# Side-chain swaps in an antibody Fv against MsrA

The antibody covers a largely helical patch of bacterial peptide methionine sulfoxide reductase MsrA. Along one helical stretch, a tyrosine, an arginine and a glutamate lie beside a cysteine and a threonine, with loops and further aromatic residues completing the site.

Target sequence: MIEKAYFASGCFWGTEYYFMQLPRIATQVGYMGGLTFAPTYREVCTGDTGHIETVEIVYDNEQLQYETLVKLFFETHNFSQIDGQGPDIGSQYVSVIFYTNEKQRDIATYYITLLQTKGYFVATQLRQAEEFWVAEDYHQTYYTKTGGTPYCHKYTKIF

Starting Fv: VH: EVQLVESGGGLVQPGRSLRLSCTASGFTFSDYLMSWVRQAPGKGLEWVAEIWIKAKGYHTEYAESVKGRFTISRDDSKSIVYLQMNSLRTEDTALYYCTREPIEKTGGRITYTFEMDVWGKGTTVTVSS VL: DIQMTQSPSSVSASVGDRVTITCRASQSISSYLNWYQQKPGKAPKLLIYAASKLQSGVPSRFSGSGSGTDFTLTISSLQPEDFASYFCQQVWSDPLTFGGGTKVEME

Predicted starting complex, target first:
């Protein structure tokens, strides 16, 4: 079954960079969670739209489990930071899992609880997915196009 | 003292190229968005291009009238913003201003109000056959 | 693109007069509107940003108001140095756009 998943872990270039390393998935960067219709990057950067930089992942749930995505999400950013991600401060950069169904919600809850049991402070919000607005083309696959690497996303094995 | 000084303007024939430079001093250049704004003789102001900070990947935007022909860039180590103008047309004739846009930092939060608070004196570009 | 309609295009006024200039945006820009003053042969000078916030060093006789689509710049008592052109600018969405300008002239 083809399924969609939505994750926000700061600047969506860095978030997409790590998810793109997984086999047999498709990614897009965009905006979710705000109140305005069809936002642009400049509008989101005002801080007045409520939108959060988010990655959409399209995958076959028979070939790649949602649990794998959730683990990678937590292992690639500072999920204890409340006000953004690294040097990127503001609501557009907060840690969020946007679930599309009850199964995704239950799995995300399990891993949040597991991290708390391990003694981590988890600032990640768990929210129901809303309309996903695809960002401008120059944001898509940014590090592939430019050859750079993320400045505030780093893989750390936890699980 | 905060200053922006433009240079590189001149008289050129249609189809030719010019490169404008804007040298910044008196502030932390790398923390500012930079723009070019032009004003044709006797006319109003037209935004031309903007370039964002390093943390935003030096993102650029252009007016439709110049897209594909003009390229904005910056060198933070030299505190210079550039405008490479290719395939110049007579309607590109104008006084070209360099401007900056500050970032407000309050309690670690960055707010973008996008005001052009400092302008250079401009450099004149005349495109004529 | 967001069009900025500025009116009037010119006004004749005397020192001491109250001058009101308006800008209308073709769609909501929230409060992301700036006002600039430009004297002949000079670069524009920022007066008001975020629709109503006075830039440092600008006299208190200048004020801005409005949000959404309708904005106003007011000069409460015109001074000799205020004869100039005035421009609004929206900075909500690319491309950034200016109003057509208002020339304030001595009567």
């Amino acid at each position: 079954m083809i399924e969609k998943a939505y994750f926000a872990s700061g600047c969506f270039w860095g978030t997409e960079y790590y998810f793109m390393q997984l086999p047999r998935i498709a990614t897009q960067v965009g905006y979710m969670g705000g109140l305005t219709f069809a936002p642009t990057y400049r509008e989101v950067c005002t801080g007045d739209t409520g939108h959060i930089e988010t990655v959409e992942i399209v995958y076959d749930n028979e070939q790649l489990q949602y649990e794998t995505l959730v683990k990678l999400f937590f292992e690639t950013h500072n999920f204890s930071q409340i006000d953004g991600q690294g040097p990127d401060i503001g609501s557009q950069y907060v840690s969020v899992i946007f679930y599309t169904n009850e199964k995704q919600r239950d799995i995300a809850t399990y891993y949040i609880t597991l991290l708390q049991t391990k003694g981590y402070f988890v600032a990640t919000q768990l929210r129901q997915a809303e309309e996903f607005w695809v960002a401008e083309d120059y944001h898509q696959t940014y590090y592939t196009k430019t050859g750079g690497t993320p400045y505030c996303h780093k893989y750390t094995k936890i699980f | 003292e905060v200053q922006l000084v433009e240079s590189g303007g001149g008289l050129v024939q249609p189809g030719r190229s010019l490169r404008l430079s804007c040298t910044a001093s008196g502030f932390t250049f790398s923390d500012y968005l930079m723009s070019w704004v032009r004003q044709a003789p006797g006319k109003g102001l037209e935004w031309v291009a903007e370039i964002w900070i390093k943390a935003k990947g030096y993102h650029t935007e252009y007016a439709e009238s110049v897209k594909g022909r003009f390229t904005i860039s910056r060198d933070d180590s030299k505190s210079i913003v550039y405008l490479q103008m290719n395939s110049l047309r007579t309607e590109d004739t104008a006084l070209y201003y360099c401007t900056r846009e500050p970032i407000e930092k309050t309690g670690g939060r960055i707010t973008y109000t996008f005001e052009m608070d400092v302008w250079g004196k401009g450099t004149t570009v005349t495109v004529s056959s | 693109d967001i069009q900025m309609t500025q009116s009037p295009s010119s006004v004749s006024a005397s020192v001491g007069d109250r001058v009101t200039i308006t800008c209308r945006a073709s769609q909501s820009i929230s409060s992301y509107l700036n006002w600039y003053q430009q004297k002949p042969g000079k670069a524009p000078k920022l007066l008001i940003y975020a629709a109503s916030k006075l830039q440092s060093g600008v006299p208190s006789r200048f004020s801005g108001s409005g949000s959404g689509t309708d904005f106003t710049l007011t000069i409460s008592s015109l001074q000799p140095e205020d004869f100039a052109s005035y421009f609004c600018q929206q900075v909500w969405s690319d491309p950034l756009t200016f109003g057509g300008g208002t020339k304030v002239e001595m009567e």

All structures and changes in binding described here come from prediction, and none from measurement. Binder residues are marked HC (heavy chain) or LC (light chain), and unmarked residues belong to the target. Numbering runs sequentially along each chain and follows no antibody scheme. Each trial is compared with the working design, the best so far, which is initially the starting Fv.

## 1. HC K56M/R109L

The prediction for HC K56M/R109L is that binding is sharply down. HC Lys56 in CDR-H2 hydrogen-bonds to Tyr93, while HC Arg109 in CDR-H3 grazes Gly47, Ile89 and Gly90. The variant cannot be placed reliably on the target. Trading two positive charges for hydrophobic groups may remove useful polar interactions, though neither swap is isolated.

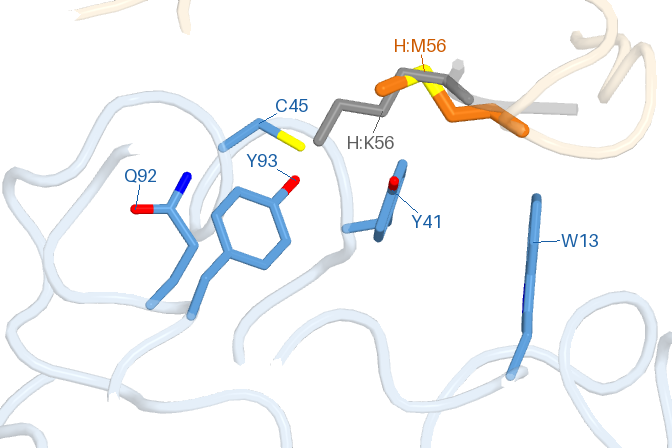
HC K56M near Tyr41 and Tyr93, with the old side chain gray, the new one orange and target residues blue. The close-ups each come from a single predicted structure, whose polar contacts are dashed; only those that persist from model to model count as bonds in the text.

## 2. HC F114E/LC L96D

HC F114E/LC L96D: a much worse binder, as modelled. HC Phe114 in CDR-H3 and LC Leu96 in CDR-L3 both rest against Arg42, and no dependable complex emerges once they are acidic. Although carboxylates seem natural partners for arginine, lost packing and the cost of burying charge probably outweigh the attraction.

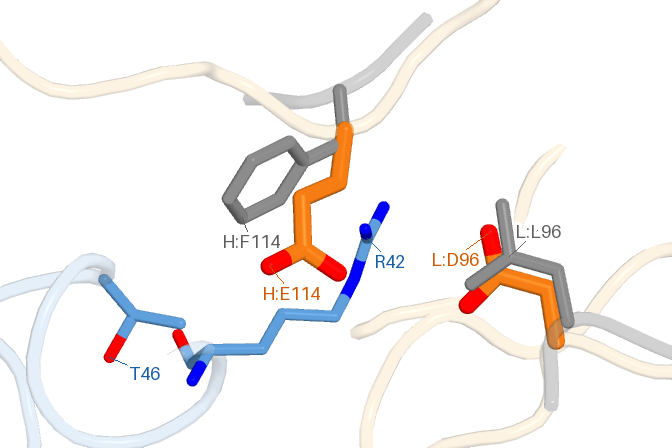
HC F114E/LC L96D overlaid on the earlier pose, with Arg42 and Thr46.

## 3. HC F114Y

HC F114Y on the target: a predicted wash. HC Tyr114 keeps the packing against Arg42 and adds a hydrogen bond to its backbone, while HC Lys56 gains bonding and packing with Tyr41. The new bonds may only repay the cost of shedding water. The swap is not kept.

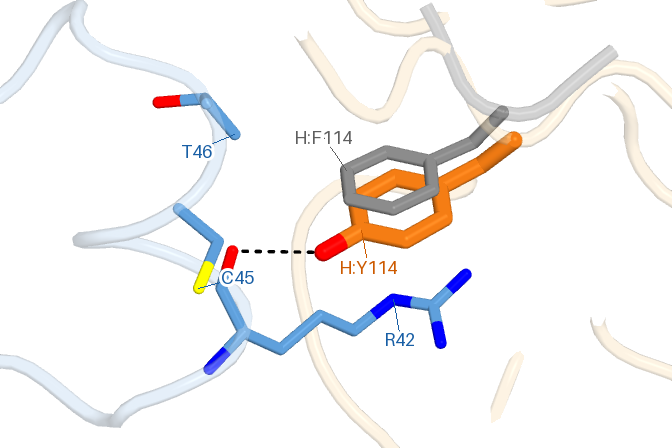
HC F114Y beside Arg42, Cys45 and Thr46.

## 4. LC Y32P/V91I

In terms of predicted binding, LC Y32P/V91I is far inferior to the working design. LC Tyr32 in CDR-L1 lies against Thr46 and Asp48, hydrogen-bonding to Asp48 and the Thr46 backbone. In CDR-L3, the backbone of LC Val91 bonds to Arg42. The variant's position is uncertain. Proline removes the phenol group and could distort the loop, but the larger isoleucine may also contribute.

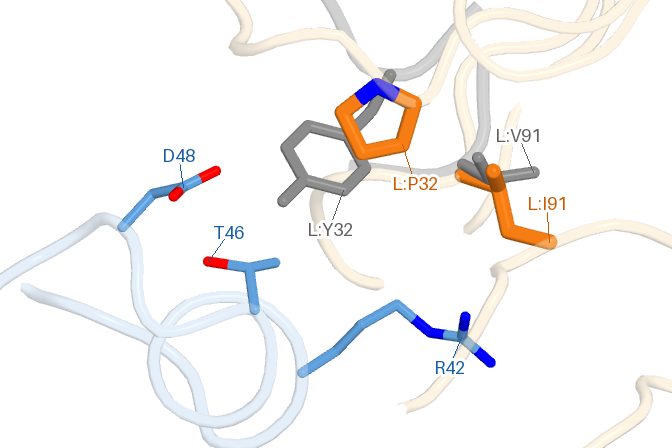
LC Y32P/V91I with Arg42, Thr46 and Asp48.

## 5. HC G108R

It would seem that HC G108R leaves predicted affinity where it was. HC Gly108 in CDR-H3 only brushes Ile89, whereas the arginine packs against it and forms a salt bridge with Asp83. Restraining a long, flexible side chain may cancel that gain, and the working design retains glycine.

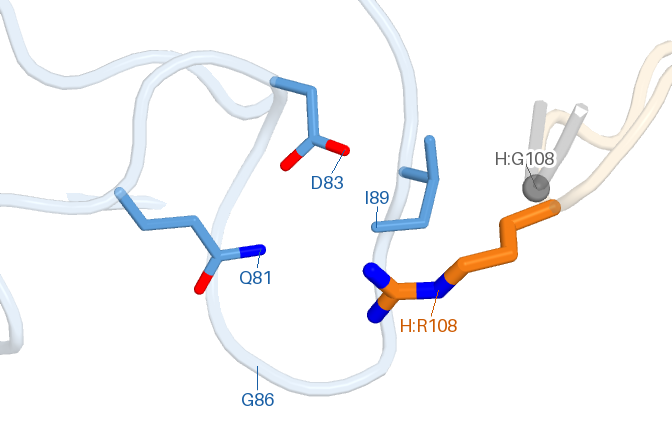
HC G108R near Asp83 and Ile89.

## 6. HC W52V

For HC W52V, computed binding is steeply down. HC Trp52 in CDR-H2 packs against Arg42 and Cys45, and the valine variant finds no convincing placement. A short, branched side chain probably cannot span the surface that the indole covers.

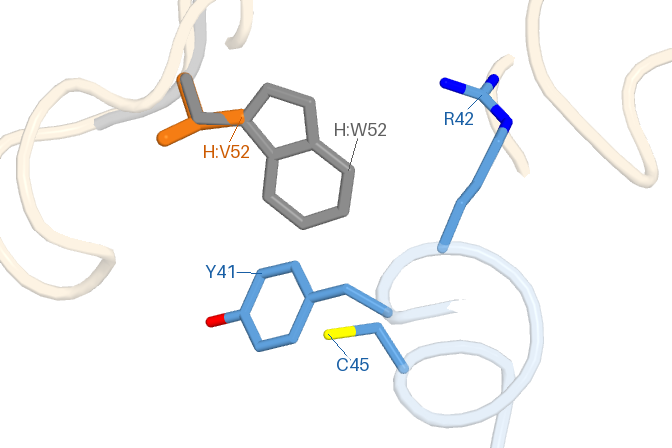
HC W52V overlaid on the earlier pose, with Tyr41, Arg42 and Cys45.

## 7. HC G57A/LC S93N

HC G57A/LC S93N: a far weaker binder by prediction. HC Gly57 in CDR-H2 skims Trp13 and Tyr142, and LC Ser93 in CDR-L3 touches and hydrogen-bonds to Glu43. The new contacts cannot be assigned with confidence. Both swaps enlarge small residues, so crowding or an altered loop shape is plausible at either site.

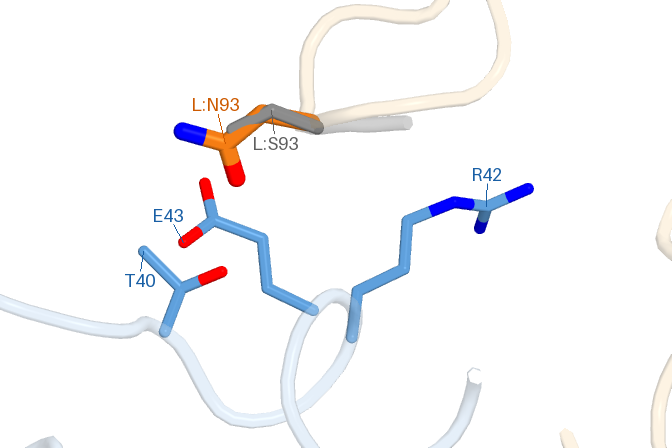
LC S93N overlaid on the earlier pose, with Thr40, Arg42 and Glu43.

## 8. HC F114M

HC F114M on the target: an expected impairment. Phenylalanine packs against Arg42, but methionine yields no trustworthy arrangement. Since tyrosine is tolerated here, the position appears to prefer a flat aromatic ring beside the arginine over a flexible hydrophobic chain.

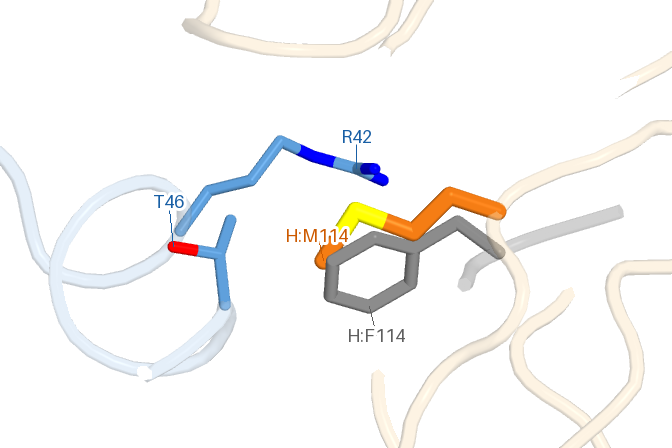
HC F114M beside Arg42 and Thr46.

## 9. HC K56H

In modelled binding, HC K56H is on par with the working design. The lysine's hydrogen bond to Tyr93 gives way to a histidine that bonds to and packs against Tyr41. One polar contact apparently substitutes for another, and the swap is not carried forward.

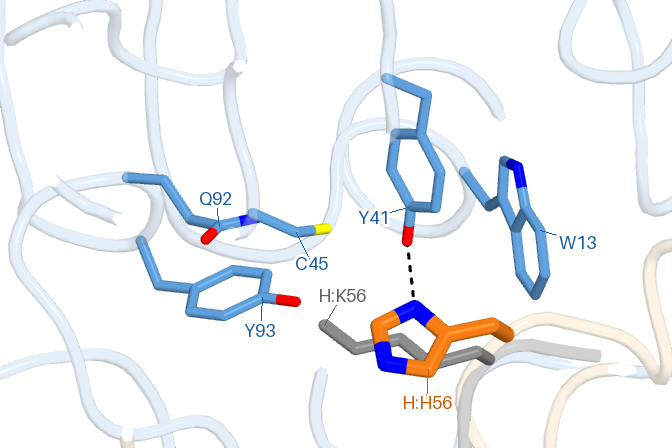
HC K56H among Trp13, Tyr41 and Tyr93.

## 10. LC D94Y

LC D94Y appears to leave predicted affinity higher. LC Asp94 in CDR-L3 forms a salt bridge with Arg42, whereas tyrosine both hydrogen-bonds to it and packs against it. Because HC Glu50 already supplies a countercharge, an aromatic wall may serve this arginine better than another acid.

Elsewhere, HC Lys56 gains a hydrogen bond to Tyr41. Arg42 loses its packing with HC Trp52 and its salt bridge with HC Glu101, and LC Ser93 loses its bond to Glu43. The variant becomes the working design.

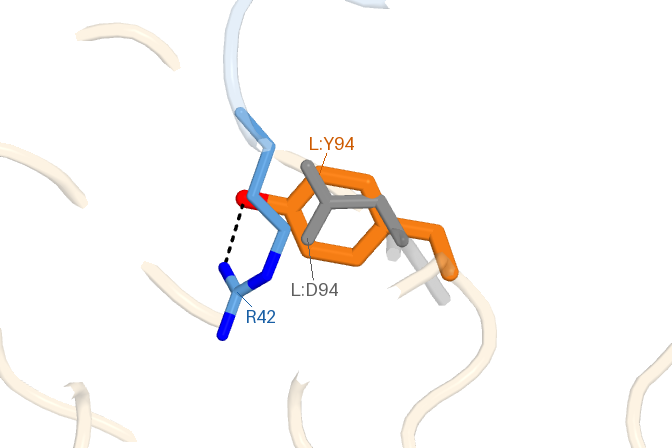
LC D94Y beside Arg42.

## 11. LC W92H

The call for LC W92H is that predicted binding is flat. LC Trp92 in CDR-L3 covers Glu43, Thr46 and Thr49, while histidine touches only Glu43 but hydrogen-bonds to it. LC Tyr32 also gives up its contacts with Asp48 and packs against Glu43. The broad indole seems dispensable, but the swap is not adopted.

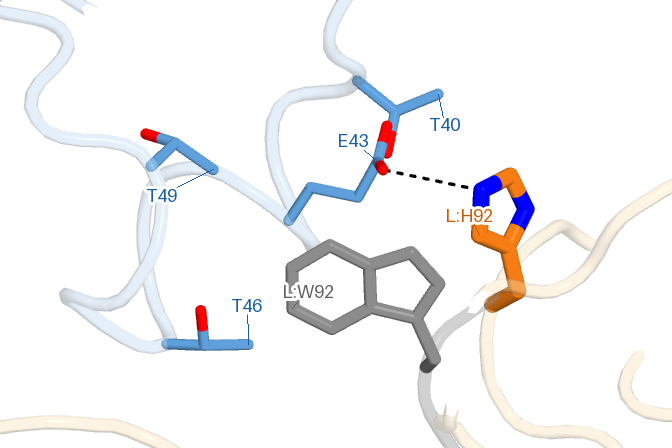
LC W92H with Glu43, Thr46 and Thr49.

## 12. HC E115R

HC E115R: a much poorer binder, as computed. HC Glu115 in CDR-H3 has no consistent contact with the target, and the variant has no reliable bound position, so contacts do not explain the result. The charge reversal might disturb the loop's own conformation.

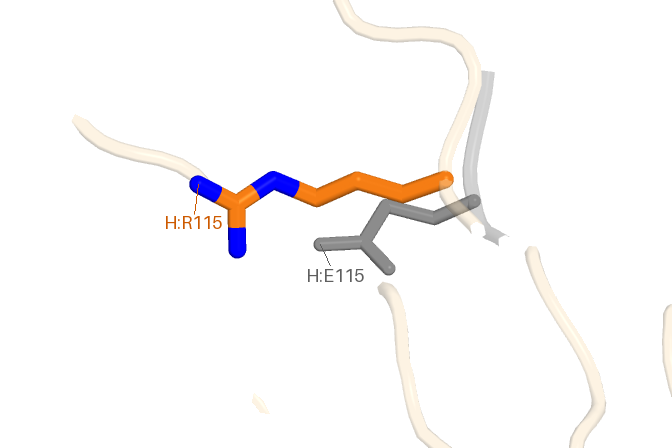
HC E115R, with no target residue near enough to draw.

## 13. HC Y112E/LC V91D

HC Y112E/LC V91D on the target: a large predicted impairment. HC Tyr112 in CDR-H3 rests on Cys45, and LC Val91 bonds to Arg42 through its backbone. The doubly acidic variant does not dock convincingly. Lost aromatic packing, a poorly accommodated charge or both could be responsible.

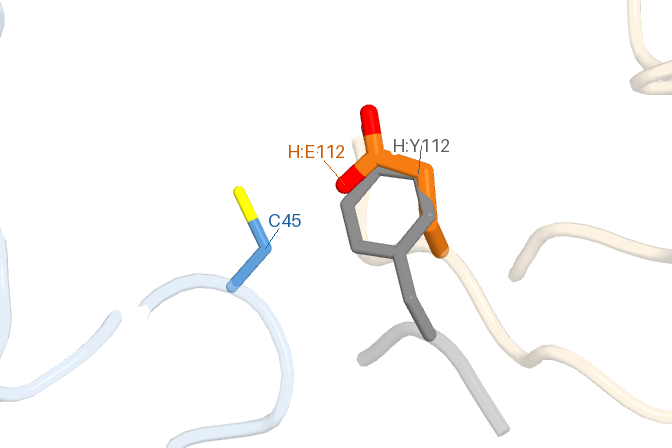
HC Y112E overlaid on the earlier pose, with Cys45.

## 14. HC W52Y

For binding the target, HC W52Y is expected to fall far below the working design. HC Trp52 now packs against Tyr41 and Cys45, and tyrosine gives no well-defined complex. Together with the valine result, this suggests that the site needs the size and shape of the indole, and that aromatic character alone is insufficient.

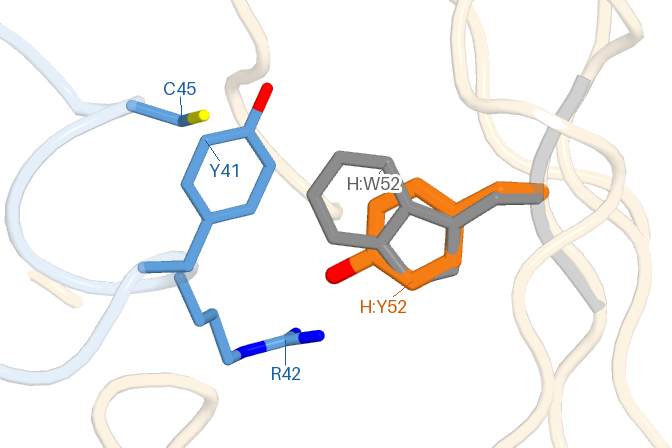
HC W52Y overlaid on the earlier pose, with Tyr41, Arg42 and Cys45.

## 15. HC E101D

It would seem that HC E101D leaves computed affinity much lower. HC Glu101 in CDR-H3 makes only glancing contact with Arg42 at this stage, yet the aspartate variant cannot be positioned securely. So light a contact hardly explains the loss. With charge conserved, the side chain's reach may matter for supporting the loop.

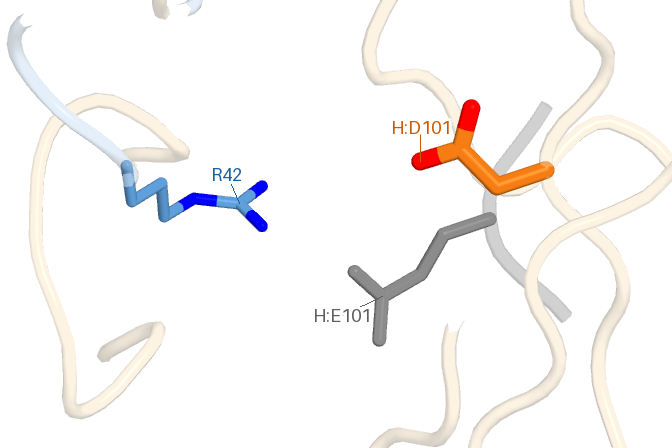
HC E101D near Arg42.

## 16. HC H59M/LC W92N

For HC H59M/LC W92N, the prediction is that binding is up. HC His59 in CDR-H2 packs against Tyr138, and methionine reaches both Tyr138 and Tyr41. LC Asn92 gives up the tryptophan's packing with Thr46 and Thr49 but stays against Glu43 and hydrogen-bonds to it. LC Tyr32 gains a hydrogen bond to Thr46 and loses packing with Asp48.

A pliable hydrophobic chain suits a pair of tyrosines, and an amide suits a carboxylate, but neither swap can be credited alone. Both enter the working design.

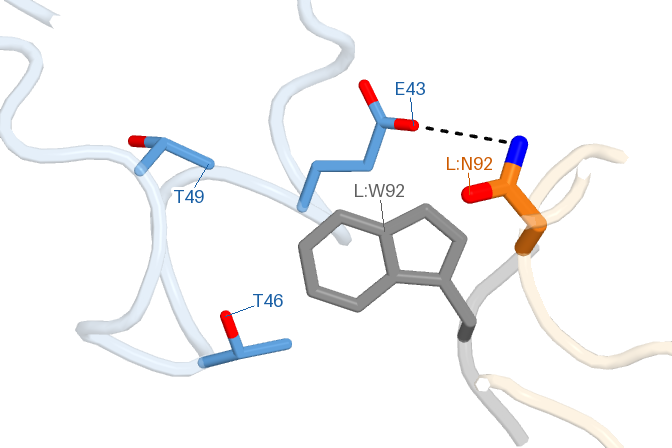
LC W92N with Glu43, Thr46 and Thr49.

## 17. HC M59H/P102G

HC M59H/P102G: essentially no change in predicted binding. The restored HC His59 keeps Tyr138 but loses Tyr41, and neither proline nor glycine at HC position 102 in CDR-H3 engages the target steadily. LC Tyr32 loses its hydrogen bond to Thr46, and LC Asn92 its contacts with Glu43. The methionine may therefore be inessential, although the glycine could be compensating. The working design is unchanged.

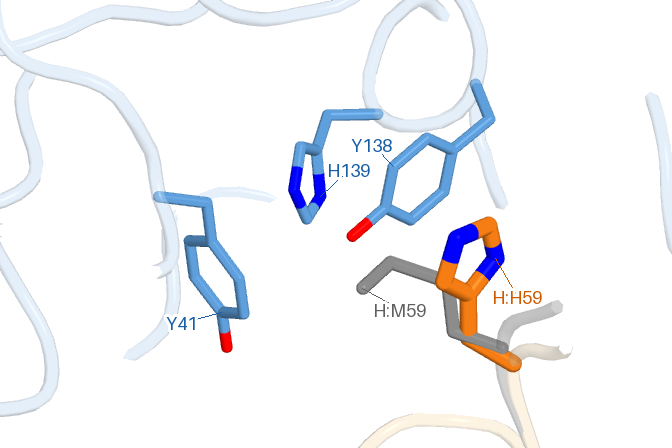
HC M59H near Tyr41, Tyr138 and His139.

## The resulting design

The best design carries HC H59M and LC W92N/D94Y. It is predicted to bind far better than the starting Fv, with moderate confidence in the modelled interface.

Final Fv: VH: EVQLVESGGGLVQPGRSLRLSCTASGFTFSDYLMSWVRQAPGKGLEWVAEIWIKAKGYMTEYAESVKGRFTISRDDSKSIVYLQMNSLRTEDTALYYCTREPIEKTGGRITYTFEMDVWGKGTTVTVSS VL: DIQMTQSPSSVSASVGDRVTITCRASQSISSYLNWYQQKPGKAPKLLIYAASKLQSGVPSRFSGSGSGTDFTLTISSLQPEDFASYFCQQVNSYPLTFGGGTKVEME

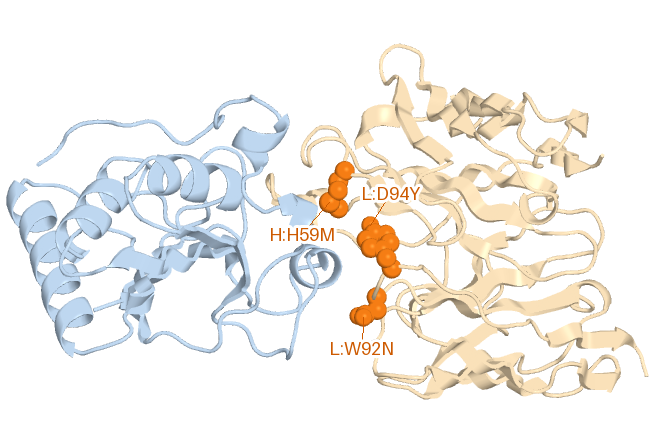
The final complex, with the target pale blue, the binder pale orange and side chains that differ from the start as orange spheres.

## What this surface favors

The predictions favor a binder that encloses Arg42 with mixed chemistry: a salt bridge from HC Glu50, a backbone hydrogen bond from LC Val91, hydrophobic packing from LC Leu96, and aromatic rings at LC 94 and HC 114. Tyrosine outperforms aspartate at LC 94, while phenylalanine or tyrosine serves at HC 114.

Around Tyr41 and Cys45, they favor tryptophan at HC 52 and a hydrogen-bonding lysine or histidine at HC 56, with HC Tyr112 retained against Cys45. Methionine at HC 59, against Tyr41 and Tyr138, is favored in combination with asparagine at LC 92, facing Glu43. LC Tyr32 supplies hydrogen bonds to Thr46 and Asp48.

The predictions argue against shrinking HC Trp52, removing the ring at HC 114, shortening HC Glu101 or reversing the charge of HC Glu115, even though those two acids have little or no target contact. Paired swaps also warn against extra acids around Arg42 and Cys45, hydrophobic replacements at HC 56 and 109, proline at LC 32 with isoleucine at LC 91, and enlarging HC Gly57 and LC Ser93 together. An added hydrogen bond or salt bridge does not by itself ensure better predicted binding.